Nanobody replacements against a MobA-like NTP transferase domain

The target is a MobA-like NTP transferase domain-containing protein from Gammaproteobacteria: MTADDVVVLVLAAGRSRRFGRDKRTARLADGRPLLAATRESVSRTYPLQRLILREGEGPASLGLSPSVPYWRVPSSIREGLGTSLGHAVRTACLDPELAHCRALAIWLGDMPWIAPATSEALLTQARDDTILRPTHDGQPGHPVLFGRTFWPELSNLTGDQGAHELLVRHRERCHHLPVDDPGVLRDVDRPQDLDRSSLRP

The starting nanobody, numbered sequentially along its chain: QVQLVESGGGLVQPRGSLRLSCAASGFTFSTAFMSWYRQAPGKEREMVSTILTDPDLTNYSDSVKGRFTISRDNAKNTVYLHMNSLKPEDTAVYYCNAFGNPDIPWGQGTQVTVSS

Computed backbone of the complex, before any changes:
Amino acid sequence: MTADDVVVLVLAAGRSRRFGRDKRTARLADGRPLLAATRESVSRTYPLQRLILREGEGPASLGLSPSVPYWRVPSSIREGLGTSLGHAVRTACLDPELAHCRALAIWLGDMPWIAPATSEALLTQARDDTILRPTHDGQPGHPVLFGRTFWPELSNLTGDQGAHELLVRHRERCHHLPVDDPGVLRDVDRPQDLDRSSLRP
Amino acid sequence: QVQLVESGGGLVQPRGSLRLSCAASGFTFSTAFMSWYRQAPGKEREMVSTILTDPDLTNYSDSVKGRFTISRDNAKNTVYLHMNSLKPEDTAVYYCNAFGNPDIPWGQGTQVTVSS
Repeated sequence: MTADDVVVLVLAAGRSRRFGRDKRTARLADGRPLLAATRESVSRTYPLQRLILREGEGPASLGLSPSVPYWRVPSSIREGLGTSLGHAVRTACLDPELAHCRALAIWLGDMPWIAPATSEALLTQARDDTILRPTHDGQPGHPVLFGRTFWPELSNLTGDQGAHELLVRHRERCHHLPVDDPGVLRDVDRPQDLDRSSLRP
Repeated sequence: QVQLVESGGGLVQPRGSLRLSCAASGFTFSTAFMSWYRQAPGKEREMVSTILTDPDLTNYSDSVKGRFTISRDNAKNTVYLHMNSLKPEDTAVYYCNAFGNPDIPWGQGTQVTVSS
């Protein structure tokens, strides 16, 4: 599968409850805003992205270029990760620009350190009819790639568990790819996480 | 066995109308997203329209938007394409298929010919 066969959904509609402020604009040690740095990591490999935002927001309000492609999750349905993801995937199913895509990748908006080599390895193994996620030190990581066969089921997700029940239901089609990239496990949840060098083994 | 049967094509004058039907069997139609595609001679098959399980959730390619309407009837396991204001460039074989399911074989399609 090539990178143009994949649309990346960058999830940025969630709340920053444990962070204490809006983490999307919080700056990493190198000075880049967190969401911008995450998008930059996606862009090193994937040409097709859609930023998923709250109702009333746009890329400019987050310090991003106004040309960044984005969709809003309506406030009436924005009650959990599964519900927000379901709406975003439903929008992807209806987007004519994505009619050629064979998979979608779910990329959390607070994960700026996933390496390009991880994305290249995932593309080598990705298929229309499988679910693929990286592992590091035996732990399942991100992004998660869903072959197009799973998009209708993803579009019906509800609740706050994300895709967990779907992954359990389709265990036989779920594949794990071991990678030498700790970035697949590293999200920013608390302010001390902004510094990559502060992580302890 | 999984089967998709398209019908309703024909020869029509410009600005004319046709209604295509696609009868589905062998899979759970009511939970499937359905799409119409078309293939003109010497061209690749292209998506025309998609309808989700909620029949109000539809989309269209730019070339047909405002002229074509997709609909579905779950009781009859059938998806429709109402084509209005037909143009010579709409001439193609039209196919339906389920979204993202590689195990569903293509039907024979139905020919639509718009005279020039």

All structures here are computed, and every change in binding is a model's prediction rather than a measurement.

1. The first step puts glutamine in place of the binder's Phe99, a CDR3 residue lying against the target's Cys93, Arg148, Trp151 and Pro152. The variant ranks higher and becomes the current lead. Gln99 keeps contact with Cys93 and hydrogen-bonds to its backbone and to Arg148, while the binder's Thr50 and Ser61 now meet the target's Leu94 and Pro96. An amide probably suits this site because it satisfies polar groups that a phenyl ring can only cover.

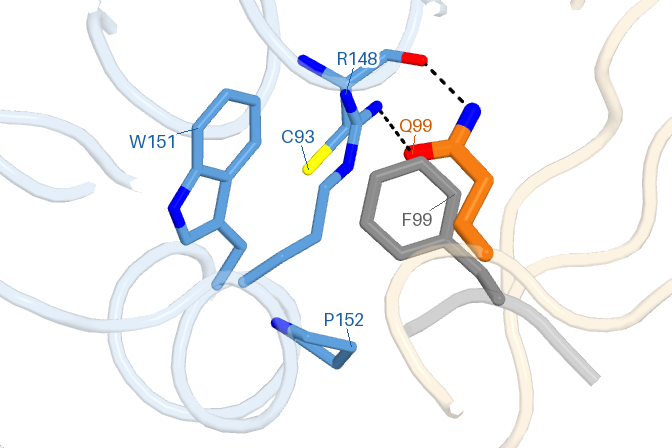
Glutamine in place of Phe99 beside Cys93, Arg148, Trp151 and Pro152, with the old side chain gray, the new one orange and target residues blue. Only one of the repeated predictions is pictured each time, with dashes for its possible hydrogen bonds; only those that persist from model to model count as bonds in the text.

2. Next come serine in place of Thr31 in CDR1 and tryptophan in place of Thr50 in CDR2. Thr31 has no steady contact, whereas Thr50 rests on the target's Leu94. The variant ranks far lower, and the model cannot place it reliably. Crowding by the large indole is the likelier cause, although the replacements are not tested separately.

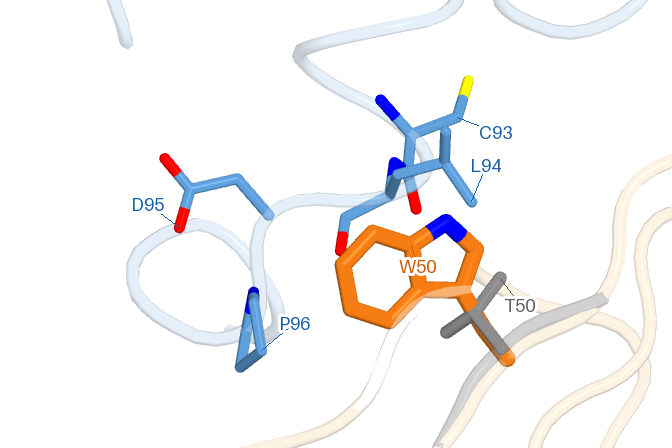
Tryptophan in place of Thr50, overlaid on the earlier pose, with target residues Cys93 to Pro96.

3. In CDR2 we try methionine in place of Leu57, which only grazes the target's Arg90 and Leu94. The predicted effect is neutral, so the current lead stays. Met57 settles against Arg90, plausibly along its aliphatic stem, but either hydrophobic side chain seems to serve here.

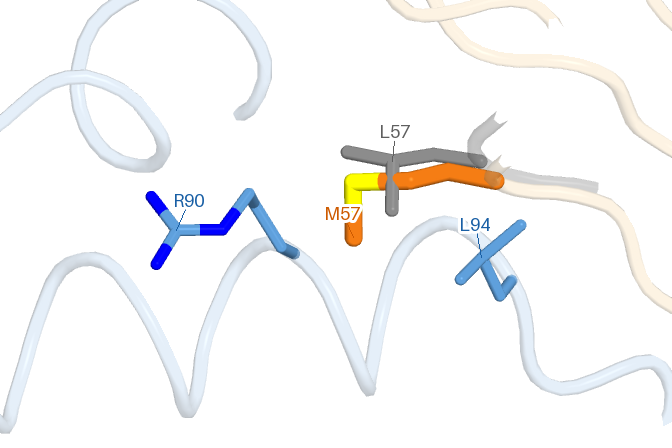
Methionine in place of Leu57, near the target's Arg90 and Leu94.

4. This step combines phenylalanine in place of Gln99 with glutamate in place of Gly100. The glutamine hydrogen-bonds to the target's Cys93 and Arg148, and the glycine brushes Arg148 and Thr149. The pair is expected to reduce affinity sharply, and no dependable pose emerges. The amide's hydrogen bonds are forfeited, but the starting design docks with Phe99, so Glu100 probably adds trouble of its own.

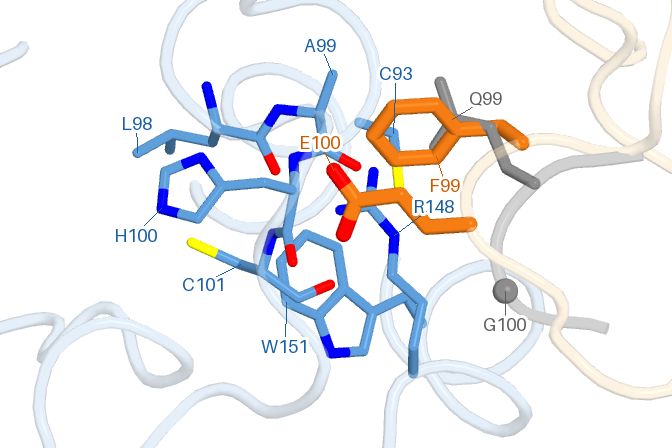
Phenylalanine in place of Gln99 and glutamate in place of Gly100, overlaid on the earlier pose near the target's Cys93, Ala99, Arg148 and Trp151.

5. Back in CDR2, we have lysine in place of Thr50 and valine in place of Asn59. Both old residues touch the target's Leu94, and Asn59 also hydrogen-bonds to its backbone. By the model, this variant is much less likely to bind, and its placement is uncertain. Valine's side chain cannot supply that hydrogen bond, and lysine brings a charge to a hydrophobic contact; either could be responsible.

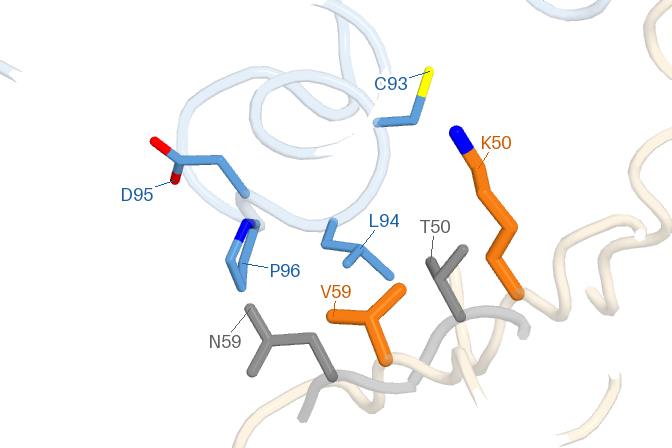
Lysine in place of Thr50 and valine in place of Asn59, with target residues Cys93 to Pro96.

6. Now take lysine in place of Thr58, a CDR2 residue that skims the target's Leu94, and tryptophan in place of Gln99, the partner of Cys93 and Arg148. The modelled interface deteriorates badly, leaving no trustworthy pose. Tryptophan is probably too bulky to stand in for the amide, though Lys58 may share the blame.

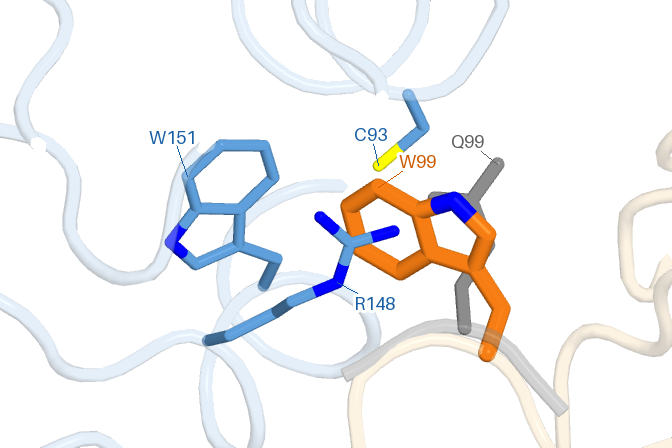
Tryptophan in place of Gln99, beside the target's Cys93, Arg148 and Trp151.

7. This step pairs methionine in place of Leu57 with leucine in place of Asn101 in CDR3. Leu57 lightly touches the target's Arg90 and Leu94, and Asn101 has no steady partner. The predicted effect is positive, and both replacements enter the current lead. Met57 again lies on Arg90, Leu101 makes no steady contact, and Gln99 loses its packing on Cys93 while keeping its hydrogen bonds. Since Met57 alone is neutral, the gain presumably involves Leu101, but the contacts do not explain it.

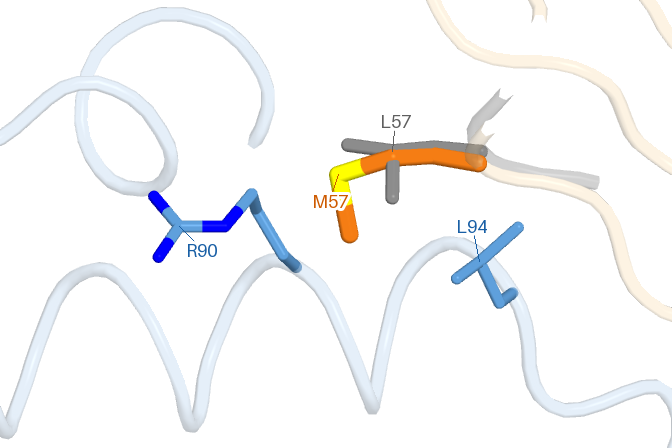
Methionine in place of Leu57, with the target's Arg90 and Leu94.

8. We then try histidine in place of Asn59, which hydrogen-bonds to the backbone of the target's Leu94, and lysine in place of Gly100, which sits lightly by Arg148 and Thr149. The variant ranks much lower and has no convincing pose. Histidine may miss the hydrogen-bond geometry, or lysine may be too long for a glycine site.

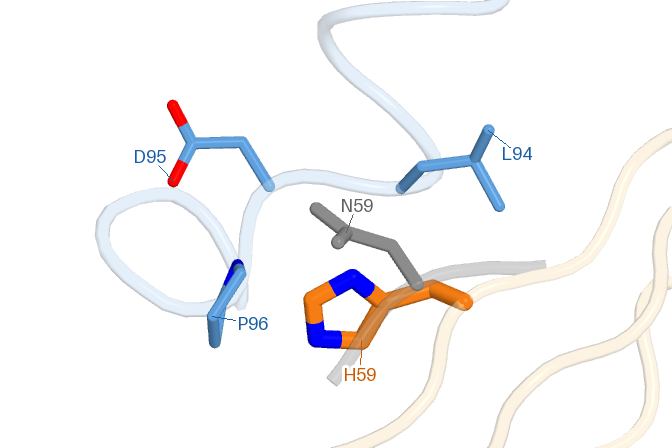
Histidine in place of Asn59, near the target's Leu94, Asp95 and Pro96.

9. Here the replacements are tryptophan in place of Phe33 in CDR1 and tyrosine in place of Leu52 in CDR2. Phe33 covers the target's Cys93, Pro152 and Ser155, while Leu52 lies across Arg90 and Leu94. A large loss of affinity is expected, and the complex is no longer well defined. Both side chains grow against helical surfaces that probably have little room to give, and their effects cannot be separated.

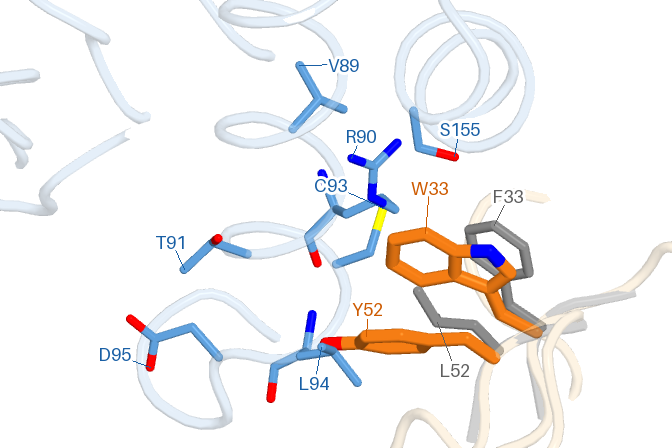
Tryptophan in place of Phe33 and tyrosine in place of Leu52, overlaid on the earlier pose near the target's Arg90, Cys93, Leu94 and Ser155.

10. The only change in this step is aspartate in place of Gly100, which makes glancing contact with the target's Arg148 and Thr149. The predicted effect is strongly negative, with no reliable docking. A carboxylate near an arginine looks attractive, yet variants with either charge here fare poorly. That suggests a shortage of space, or a backbone conformation that favors glycine.

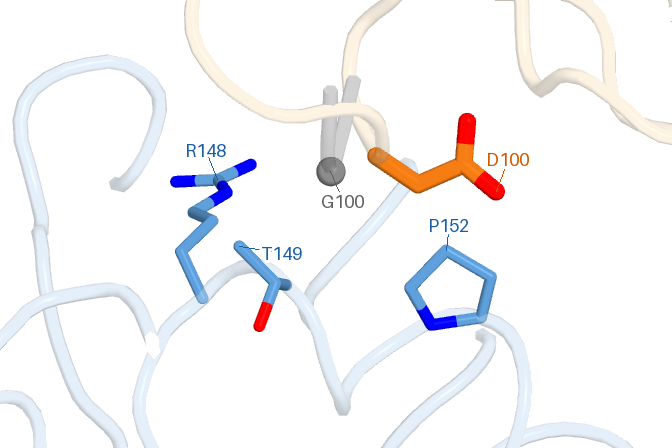
Aspartate in place of Gly100, overlaid on the earlier pose beside the target's Arg148, Thr149 and Pro152.

11. Next we have lysine in place of Ala32, a CDR1 residue without steady contacts, and asparagine in place of Gln99, which hydrogen-bonds to the target's Cys93 and Arg148. The modelled interface improves greatly, and this becomes the current lead. Asn99 keeps those hydrogen bonds, packs against Cys93 and also bonds to Arg148 through its own backbone. Further along CDR3, Leu101 now reaches the target's Thr149 and Pro152, and Pro102 reaches Asp128. The shorter amide may draw the loop closer, but Lys32, though it has no steady partner, could contribute indirectly.

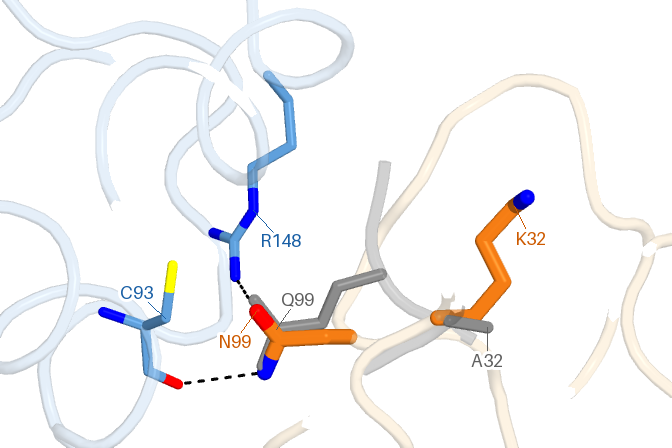
Asparagine in place of Gln99 and lysine in place of Ala32, with the target's Cys93 and Arg148.

12. This step tries leucine in place of Thr50 and tyrosine in place of Leu52. Both old residues rest on the target's Leu94, with Leu52 also against Arg90. The model finds binding far less likely and settles on no clear pose. Each position has now been enlarged in other poorly ranked pairs, which suggests a tight fit around Leu94 without singling out either replacement.

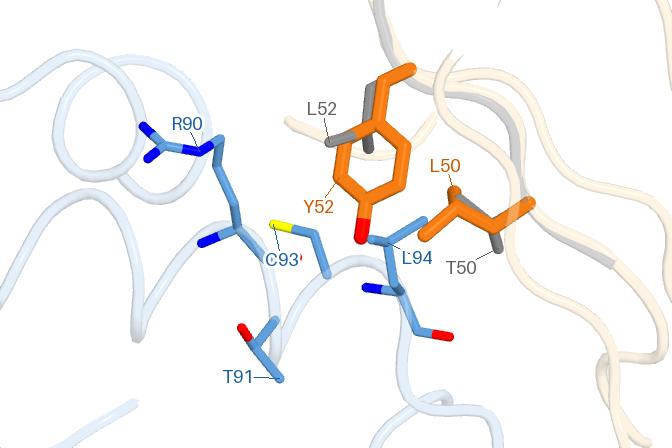
Leucine in place of Thr50 and tyrosine in place of Leu52, overlaid on the earlier pose with the target's Arg90, Cys93 and Leu94.

13. Now come leucine in place of Met57, which lies on the target's Arg90, and phenylalanine in place of Asn99, which hydrogen-bonds to Cys93 and Arg148. The variant ranks far lower. Leu57 touches Arg90 and Leu94, while Phe99 packs against Cys93, Arg148 and Trp151 and keeps only its backbone hydrogen bond to Arg148. The binder's Asn59 gains contact with Pro96, and Leu101 with Arg148, but Phe33, Thr50 and Ser61 part from Ser155, Leu94 and Pro96, respectively. Given the earlier indifference at position 57, Phe99 is the likely cause.

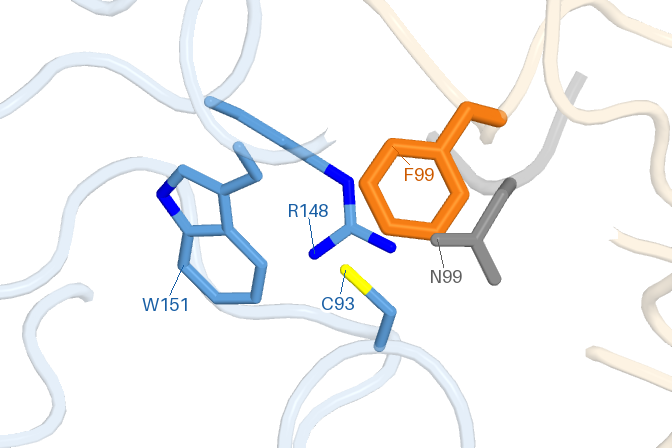
Phenylalanine in place of Asn99, beside the target's Cys93, Arg148 and Trp151.

14. We next put phenylalanine in place of Asn99 on its own, at the same site between the target's Cys93 and Arg148. This is expected to reduce affinity greatly. The ring contacts Cys93, Arg148, Trp151 and Pro152, but the side-chain hydrogen bonds are gone, and Phe33, Thr50 and Ser61 lose the same contacts as before. The extra packing apparently cannot repay the lost polar bonds, and the ring may also shift the binder.

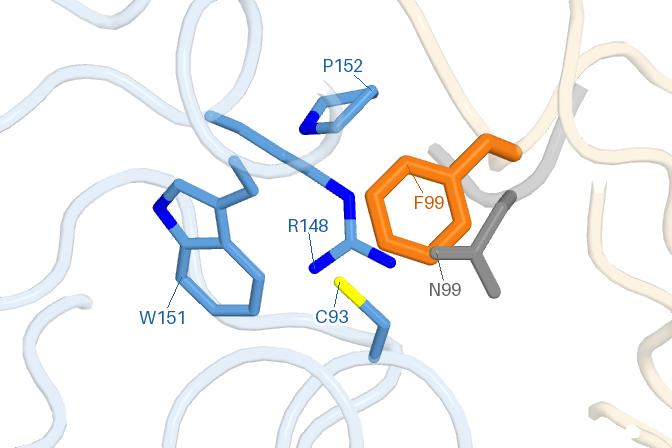
Phenylalanine in place of Asn99, with the target's Cys93, Arg148, Trp151 and Pro152.

15. This step puts alanine in place of Gly100, which now just brushes the target's Arg148. The variant ranks lower, and the current lead stands. Ala100 only grazes the target's Ala99 and Arg148, and the binder's Asn99 loses its packing on Cys93. Even a methyl group seems to disturb the loop, which supports a need for glycine's small size or flexibility.

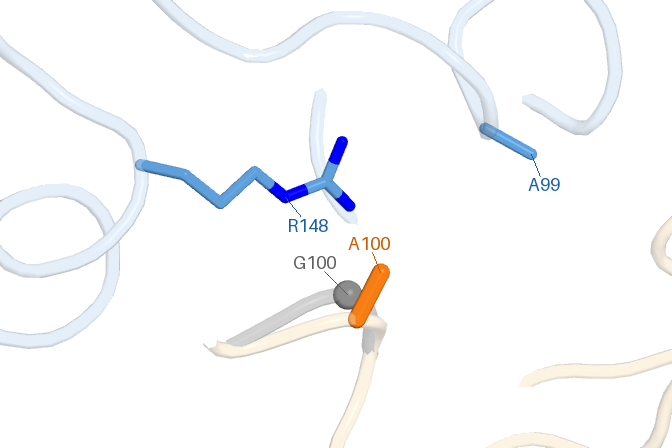
Alanine in place of Gly100, near the target's Ala99 and Arg148.

The best design comes from step 11 and carries Lys32, Met57, Asn99 and Leu101. It ranks far higher than the start, with a confidently predicted interface: QVQLVESGGGLVQPRGSLRLSCAASGFTFSTKFMSWYRQAPGKEREMVSTILTDPDMTNYSDSVKGRFTISRDNAKNTVYLHMNSLKPEDTAVYYCNANGLPDIPWGQGTQVTVSS

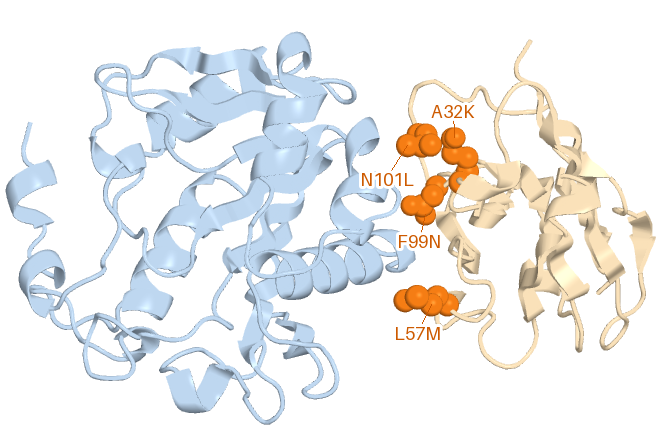
The final complex, with the target pale blue, the binder pale orange and side chains that differ from the start as orange spheres.

For this target, the predictions favor a small amide at binder position 99, hydrogen-bonding to the target's Cys93 backbone and Arg148. Asparagine appears in the best design, and aromatic rings here are disfavored. Position 100 should stay glycine, since alanine and charged residues all rank lower. Leucine at 101 suits the target's Thr149 and Pro152, with the binder's Pro102 against Asp128.

Around the helix bearing the target's Arg90, Cys93 and Leu94, the predictions favor keeping the binder's Phe33, compact Thr50, aliphatic Leu52 and hydrogen-bonding Asn59. Position 57 accepts methionine or leucine, and framework residues Met47 and Ser61 meet the target's loop around Pro96. Extra bulk at 33, 50 or 52, charge at 50 and loss of the amide at 59 look best avoided, though that evidence comes only from paired replacements.